Researcher: A binder for this site on the SWIRM domain of Schizosaccharomyces pombe laf2 has to cover leucines and aromatic rings while accommodating the charged side chains among them, on a mostly helical surface.

The target sequence is: LKAEWKGPPLDLSDDPYRDLLHPAELHLASTLRLPCLIYLDNKKRIFAEWHHRRQQGLTFRKTDAQRASRVDVNKASRLWKAFHEVGFFDD

The starting antibody Fv is: VH: QVQLQESGPGLVKPSQTLSLTCSFSGFSLSNEFIRVGWIRQPSGKGLEWLAHIDNEDNKKYNPSLKSRLTISKDTSKNQVSLKITSVTAADTAVYFCARLLAYFTYFDSWGQGTLVTVSS VL: DIQMTQSTSSLSASVGDRVTITCRASQSIIFFLNWYQQKPGKAVKLLIYWIDILHSGVPSRFSGSGSGTDYTLTISSLQQEDFATYFCQQAFAQPTTFGQGTKLEIK

The two are predicted to dock like this:
Amino acid sequence: LKAEWKGPPLDLSDDPYRDLLHPAELHLASTLRLPCLIYLDNKKRIFAEWHHRRQQGLTFRKTDAQRASRVDVNKASRLWKAFHEVGFFDD
Amino acid sequence: QVQLQESGPGLVKPSQTLSLTCSFSGFSLSNEFIRVGWIRQPSGKGLEWLAHIDNEDNKKYNPSLKSRLTISKDTSKNQVSLKITSVTAADTAVYFCARLLAYFTYFDSWGQGTLVTVSS
Amino acid sequence: DIQMTQSTSSLSASVGDRVTITCRASQSIIFFLNWYQQKPGKAVKLLIYWIDILHSGVPSRFSGSGSGTDYTLTISSLQQEDFATYFCQQAFAQPTTFGQGTKLEIK
Repeated sequence: LKAEWKGPPLDLSDDPYRDLLHPAELHLASTLRLPCLIYLDNKKRIFAEWHHRRQQGLTFRKTDAQRASRVDVNKASRLWKAFHEVGFFDD
Repeated sequence: QVQLQESGPGLVKPSQTLSLTCSFSGFSLSNEFIRVGWIRQPSGKGLEWLAHIDNEDNKKYNPSLKSRLTISKDTSKNQVSLKITSVTAADTAVYFCARLLAYFTYFDSWGQGTLVTVSS
Repeated sequence: DIQMTQSTSSLSASVGDRVTITCRASQSIIFFLNWYQQKPGKAVKLLIYWIDILHSGVPSRFSGSGSGTDYTLTISSLQQEDFATYFCQQAFAQPTTFGQGTKLEIK
């Protein structure tokens, strides 16, 4: 899982939900300056939308992830790209 | 296509070590997003998670049993093994291995289970 | 450890019925609640993850809901093949724990 973002990473060392993230996800959330719970909520939103569209035979695009998300559209697109590039949206 | 199958001794005497092997196909433990784990079910009772292992040999154990459990893997043979030492009648159960998708925290594929009975 | 309680151990229903199965967590588990189906002599099957997301290949008659500590699995129109035991699982805290199961019997 890889992403780039302007500004320093968010320090998540004391985040109460950090242990719910895979280490690679913790790095992604830190890079995108997302608190762990916000990251997890938007991860669920993105994968729920992907599953919904797959059931309907529809493609899953970056804009679909942006609409499902409750974070900055640029952060949503970075999340989509990170997940897409490792194959999580492959059928 | 993903398949897992447990093998074990069937019958084990109290105080001995129970050894189980999970053989799987259709995926590889070299994948960083995959873990293989063990869950057991005593007769007429619920499911109890025991342990899992990932591609980097990171191991997690149920704390209530940790002192008696050892999980290991052989990635080239597509196998994961579990040992339980000092068994008692309380360890009589059906033992399942299952694939854990680490980024989702669910077990998406399970073996059919193997019954192990601890009896004199 | 987080205890998962399925207060109903056995439930009888007829083909075509709407069935609900409940699961309660001893503390909030946010959305880390999964449902599984177990039939005798068969591999356990994942039905639903994160409260309400259907796993691939699961019929749309299955649905999940809930929040905080209280969760439900619903089968909107019971089919003959749905005779099974159903388990909830929390994945919020280690060790992951399962409910004791609810056996669904077809009348």

How are the variants compared?

Modeller: Each is set against the working design, the best one so far. The structures, and each swap's effect on binding, are computed rather than measured. Numbering is sequential along each chain and follows no antibody scheme. Binder residues are marked heavy or light, and unmarked residues belong to the target.

Researcher: What do light F31Y in CDR-L1 and light F92M in CDR-L3 do together?

Modeller: The pair is computed to be neutral, so the start remains the working design. The tyrosine keeps the packing against L40 and K44 and adds a hydrogen bond to the L40 backbone. The methionine holds L20 but gives up Y17. Gains and losses may cancel.

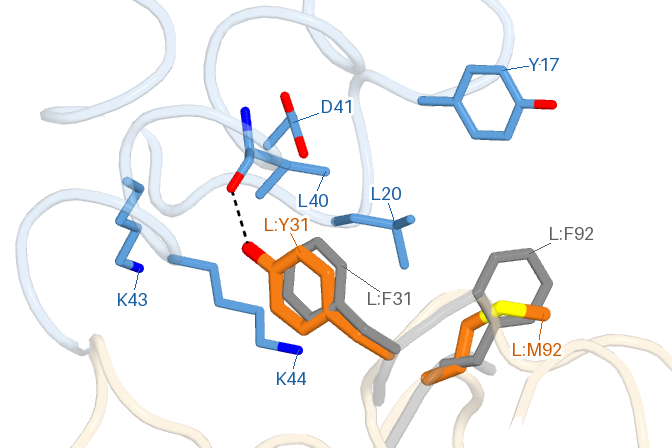
Light F31Y and light F92M near target Y17, L20, L40 and K44, with old side chains gray, new ones orange and target residues blue. Each close-up shows one of several predicted models, with close polar atoms joined by dashes; the text counts only contacts that most of the models share.

Researcher: And light S56V, in CDR-L2?

Modeller: No change is expected, and serine stays. Its hydrogen bond to R54 gives way to valine packing against the same arginine, which suggests that either kind of contact serves about equally.

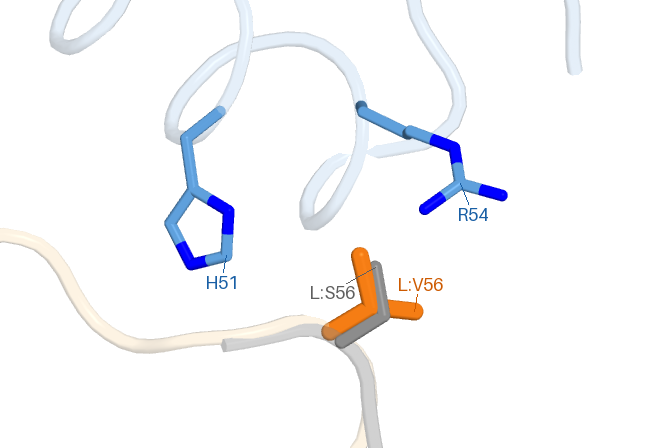
Light S56V beside target H51 and R54.

Researcher: How about heavy Y106G in CDR-H3 with light A91T in CDR-L3?

Modeller: This variant is computed to be level with the working design and is set aside. The tyrosine has no stable target contact, the alanine only grazes L20, and neither replacement engages the target. Contacts with L1 and H22 shift from heavy Y103 to CDR-H1 without evident benefit.

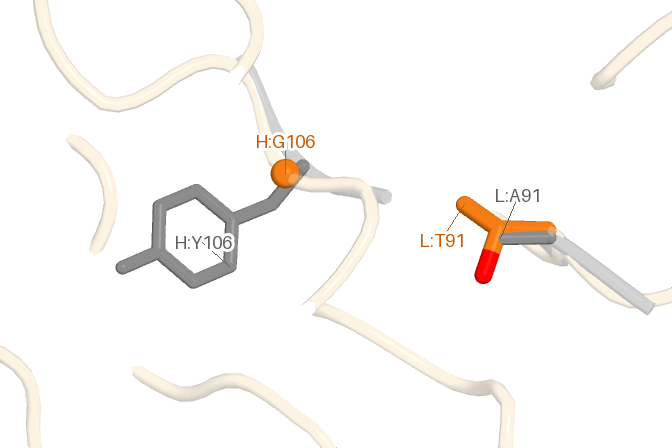
The swaps light A91T and heavy Y106G, with no target residue close enough to draw.

Researcher: What happens with heavy Y103F, in CDR-H3?

Modeller: It is computed to be favorable and enters the working design. Tyrosine lies against L1, H22, E25 and F88. Phenylalanine keeps E25, F88 and the backbone hydrogen bond to K43, and adds packing against K43, F47 and F83, while CDR-H1 picks up L1 and H22. Without a hydroxyl to satisfy, the ring probably settles more easily among the target's phenylalanines.

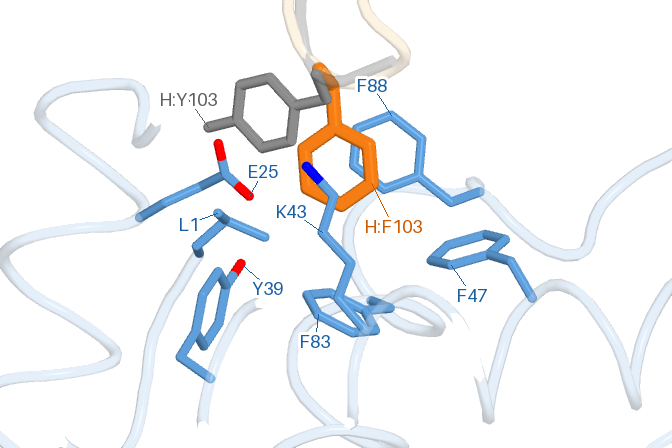
Heavy Y103F among target L1, E25, K43, F47, F83 and F88.

Researcher: What about light I30L, in CDR-L1?

Modeller: It is expected neither to help nor to hurt, so it is not kept. Isoleucine touches Y17 and L37, whereas its differently branched isomer reaches only L37, apparently at little cost.

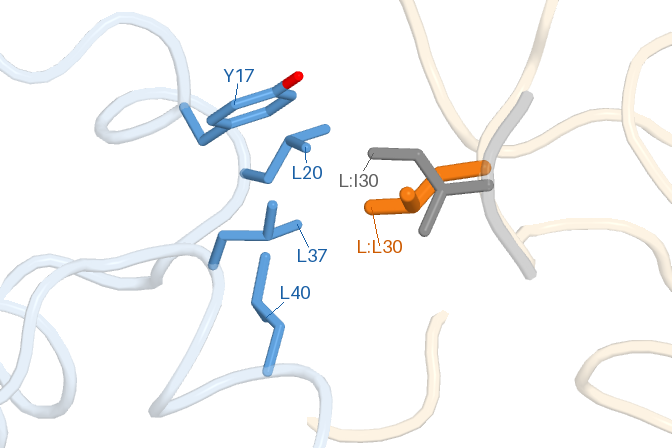
Light I30L near target Y17, L20, L37 and L40.

Researcher: How does heavy F103E fare alongside light I53Y, in CDR-L2?

Modeller: The pair is expected to hurt badly and is rejected. The complex cannot be modelled reliably, so the new contacts are unknown. Replacing a ring that lies against F47, F83 and F88 with a carboxylate could be costly. Tyrosine might also crowd the isoleucine's place by A48 and H51, and the two effects cannot be separated.

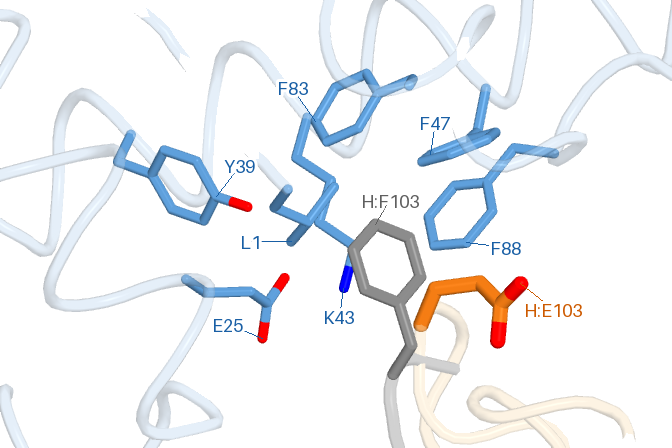
Heavy F103E with target E25, K43, F47, F83 and F88.

Researcher: And light Q94L, in CDR-L3?

Modeller: Predicted binding holds steady, and glutamine stays. Neither residue makes lasting contact with the target, so the added hydrophobic surface seems to have nothing to cover.

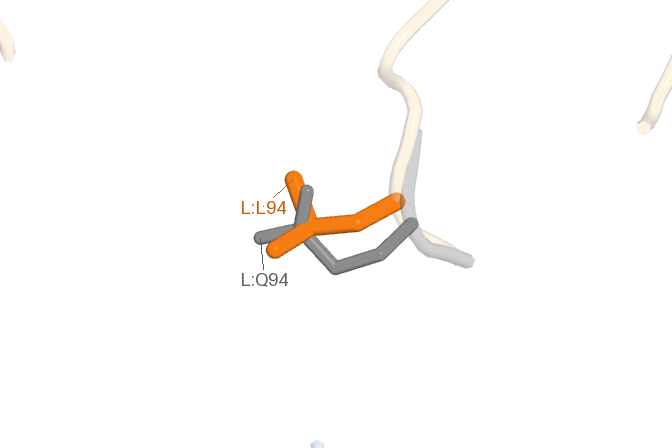
Light Q94L, with no target residue near enough to show.

Researcher: What does light F32K do in CDR-L1?

Modeller: It is computed to be neutral and is not adopted. The ring covers L20 and L40. Lysine loses L40, but lies along L20 and hydrogen-bonds to its backbone. Its hydrocarbon stem and polar tip may together make up for the ring.

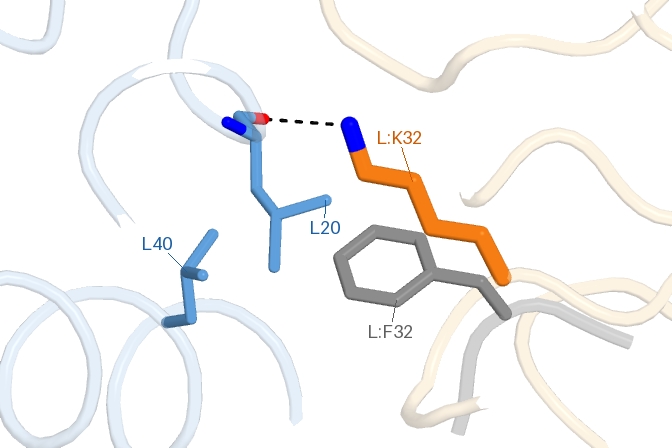
Light F32K beside target L20 and L40.

Researcher: And next door, light F31T?

Modeller: The expected effect is negligible, leaving the working design as it is. The smaller threonine loses the ring's contacts with L40 and K44 and forms no steady ones of its own, so that packing appears dispensable.

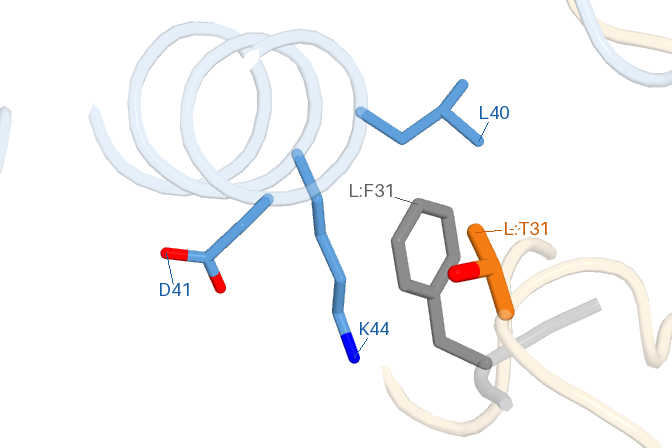
Light F31T near target L40, D41 and K44.

Researcher: What comes of heavy T105R in CDR-H3 combined with light I30L?

Modeller: The combination is expected to help, and both swaps are carried forward. Threonine has no steady hold on the target, but the longer arginine rests against L20 and hydrogen-bonds to the backbones of D19 and L20. The leucine touches Y17 and L37, as isoleucine does. Since light I30L alone is neutral, the arginine probably supplies the gain, its guanidinium being well suited to backbone carbonyls.

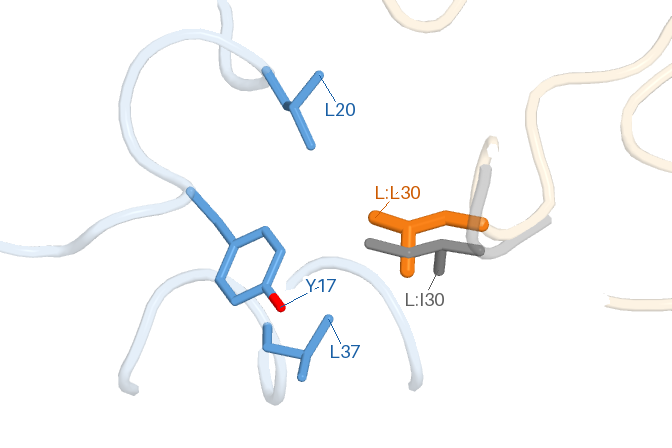
Light I30L with target Y17, L20 and L37.

Researcher: How does light F31M compare?

Modeller: It is computed to make no real difference, so phenylalanine remains. Flexible, nonpolar methionine covers L40 and K44 as the ring does, consistent with a tolerant position.

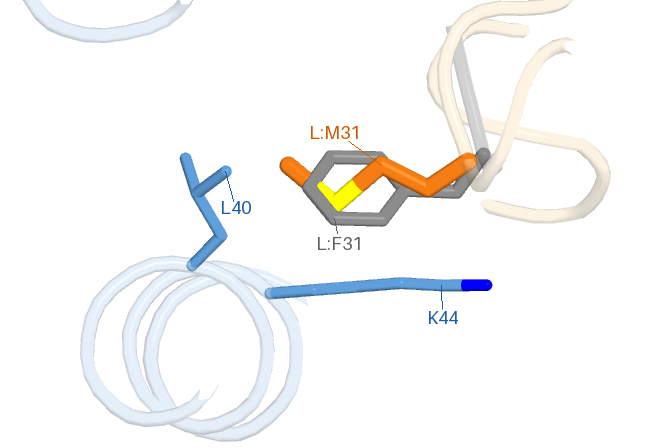
Light F31M beside target L40 and K44.

Researcher: What about heavy R35F in CDR-H1 with heavy N55S in CDR-H2?

Modeller: Binding is expected to stay about the same, and neither is kept. The arginine only brushes H22, and the phenylalanine makes no stable contact. Heavy position 55 is disengaged with either side chain, so little of the interface is involved.

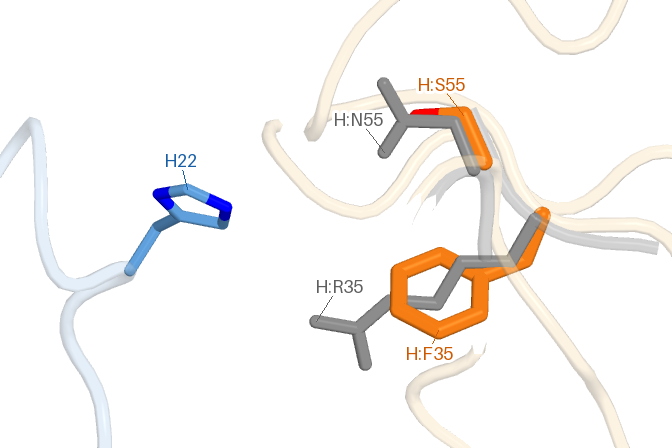
Heavy R35F and heavy N55S, shown with target H22.

Researcher: And heavy L101H, in CDR-H3?

Modeller: This swap is computed to be favorable and joins the working design. Leucine has no consistent partner on the target, whereas histidine sits against F88. A flat imidazole meeting an aromatic ring plausibly extends the cluster around heavy F103.

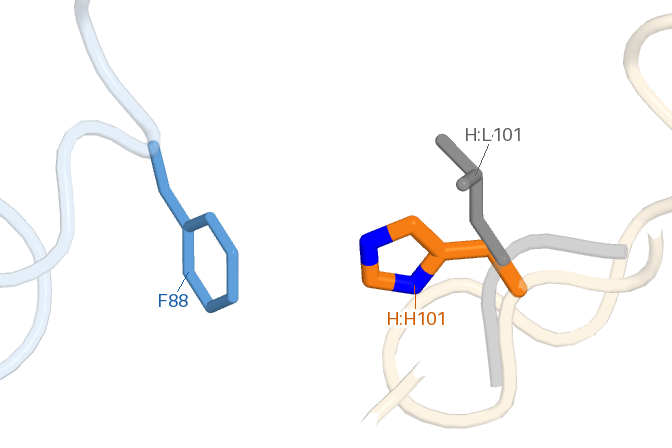
Heavy L101H beside target F88.

Researcher: What follows from heavy F103Y together with light L54N, in CDR-L2?

Modeller: They are computed to be strongly unfavorable and are dropped. Asparagine preserves the leucine's contact with H51 and its backbone hydrogen bond to R54. Tyrosine loses the packing against K43, F47 and F83 and meets H22 instead, while CDR-H1 loses packing on L1 and H22. The earlier single swap at heavy 103 makes the hydroxyl a likely contributor, though the asparagine may share in so large a loss.

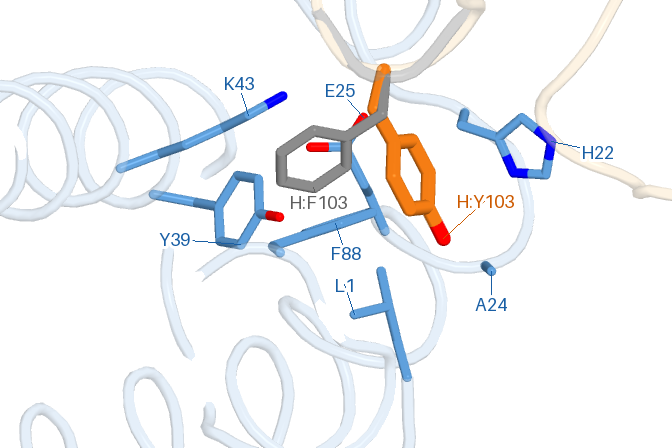
Heavy F103Y among target L1, H22, E25, K43 and F88.

Researcher: What does heavy R35F do by itself?

Modeller: It is expected to leave binding unchanged, so arginine stays. Both side chains merely skim H22, which may be why exchanging a charge for a ring matters so little.

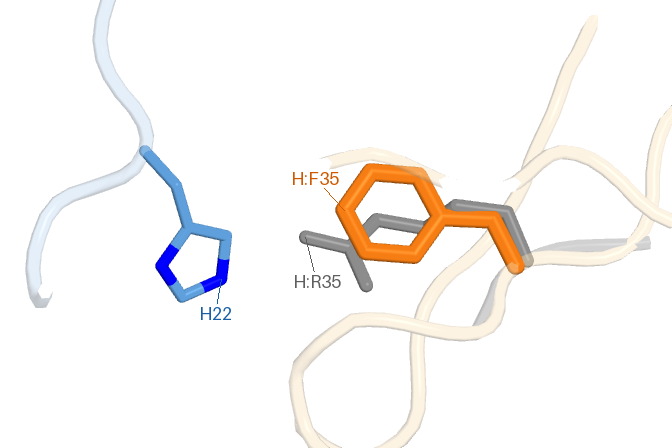
Heavy R35F near target H22.

Researcher: How about heavy E32Y in CDR-H1 with light W50Q in CDR-L2?

Modeller: This variant is expected to hurt and is not taken up. Tyrosine retains the glutamate's contacts with H22, adding packing against A24 and a hydrogen bond to the L1 backbone. Tryptophan spans K43, K44 and F47, but glutamine holds only K44, through packing and a backbone hydrogen bond. Losing the broad indole may outweigh the additions, although neither swap is seen alone.

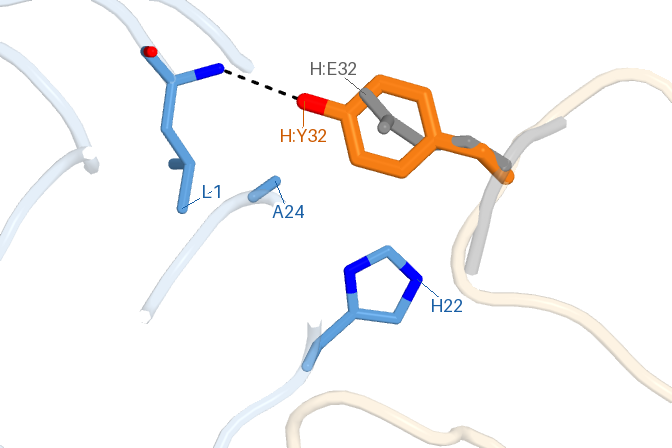
Heavy E32Y with target L1, H22 and A24.

Researcher: And light L54T?

Modeller: The computed result is a tie, and leucine remains. Threonine also touches H51 and keeps the backbone hydrogen bond to R54, a bond that need not depend on the side chain.

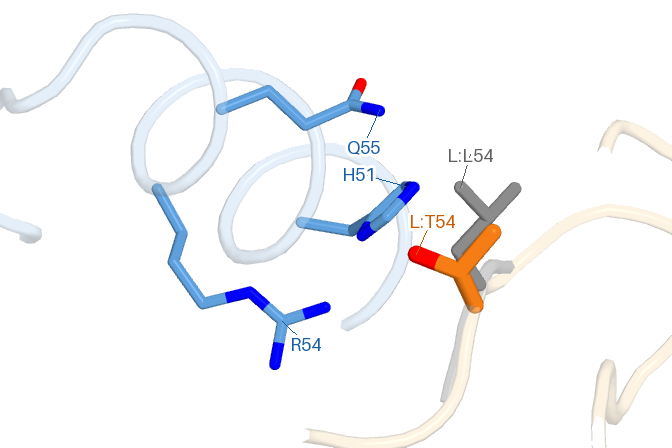
Light L54T near target H51, R54 and Q55.

Researcher: What about heavy E56K in CDR-H2 plus light F31I?

Modeller: Together they are computed to be neutral, so the working design stands. Heavy position 56 has no steady contact with either charge. Isoleucine keeps K44 but loses L40, which light F32 takes over, perhaps in compensation.

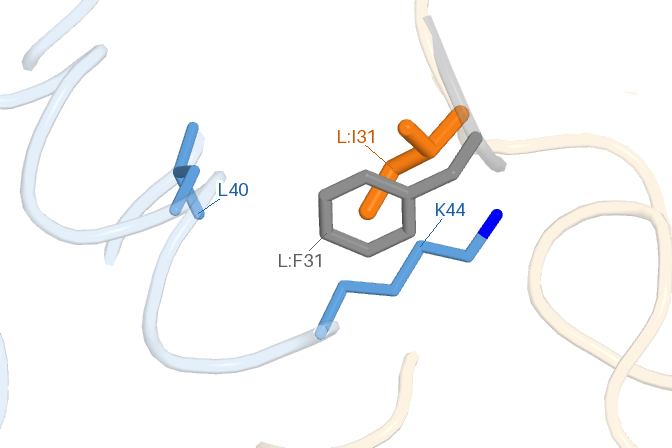
Light F31I beside target L40 and K44.

Researcher: What does heavy F104I do in CDR-H3?

Modeller: It is expected to hurt greatly, and phenylalanine is retained. The ring lies against both F47 and F88, while isoleucine makes no stable target contact. CDR-L2 also loses some packing at A48 and H51. Hydrophobicity alone seems insufficient here, and the ring's reach and flat face probably matter.

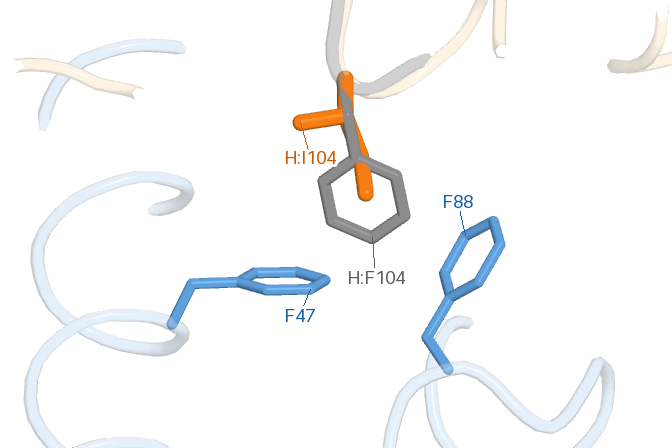
Heavy F104I with target F47 and F88.

Researcher: Which design comes out best overall?

Modeller: The one carrying heavy L101H, heavy Y103F, heavy T105R and light I30L. It is predicted to bind far better than the start, and its interface is modelled with confidence.

Its sequence is: VH: QVQLQESGPGLVKPSQTLSLTCSFSGFSLSNEFIRVGWIRQPSGKGLEWLAHIDNEDNKKYNPSLKSRLTISKDTSKNQVSLKITSVTAADTAVYFCARLHAFFRYFDSWGQGTLVTVSS VL: DIQMTQSTSSLSASVGDRVTITCRASQSILFFLNWYQQKPGKAVKLLIYWIDILHSGVPSRFSGSGSGTDYTLTISSLQQEDFATYFCQQAFAQPTTFGQGTKLEIK

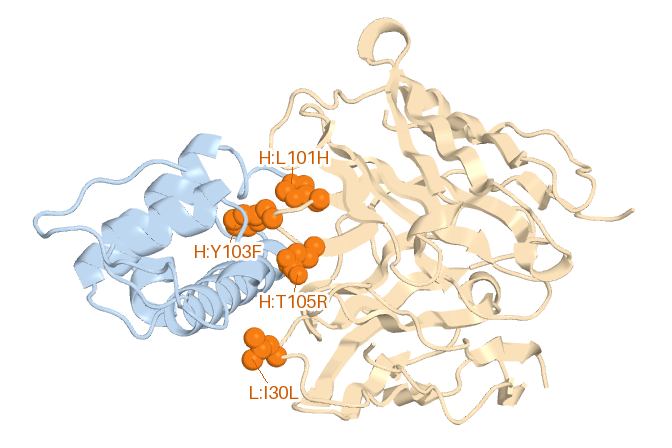
The whole final complex, with the target pale blue, the binder pale orange and side chains that differ from the start as orange spheres.

Researcher: So what does this target want from a binder?

Modeller: The predictions favor rings in CDR-H3 against the aromatic patch of F47, F83 and F88. That means phenylalanine at heavy 103 and heavy 104, with histidine at heavy 101 adding cover on F88. They also appear to favor a long hydrogen-bond donor, arginine, at heavy 105, where it reaches the L20 backbone.

Around that core, heavy F33 covers L1, H22, A24 and F88, light D52 forms a salt bridge with K44, and light W50 and light I53 lie along the helical stretch from K43 to H51. Their individual contributions are not isolated, but the paired variants replacing either of the last two are computed to be unfavorable, so a broad ring and a compact aliphatic side chain, respectively, are the cautious choices. Light 31 accepts many side chains, and swaps at positions that stay clear of the target bring no predicted gain.

The predictions argue against a hydroxyl at heavy 103, probably against a negative charge there too, and strongly against trading the heavy 104 ring for isoleucine. An extra hydrogen bond does not by itself promise an improvement, and the clearest predicted preference is for close packing on the target's phenylalanines.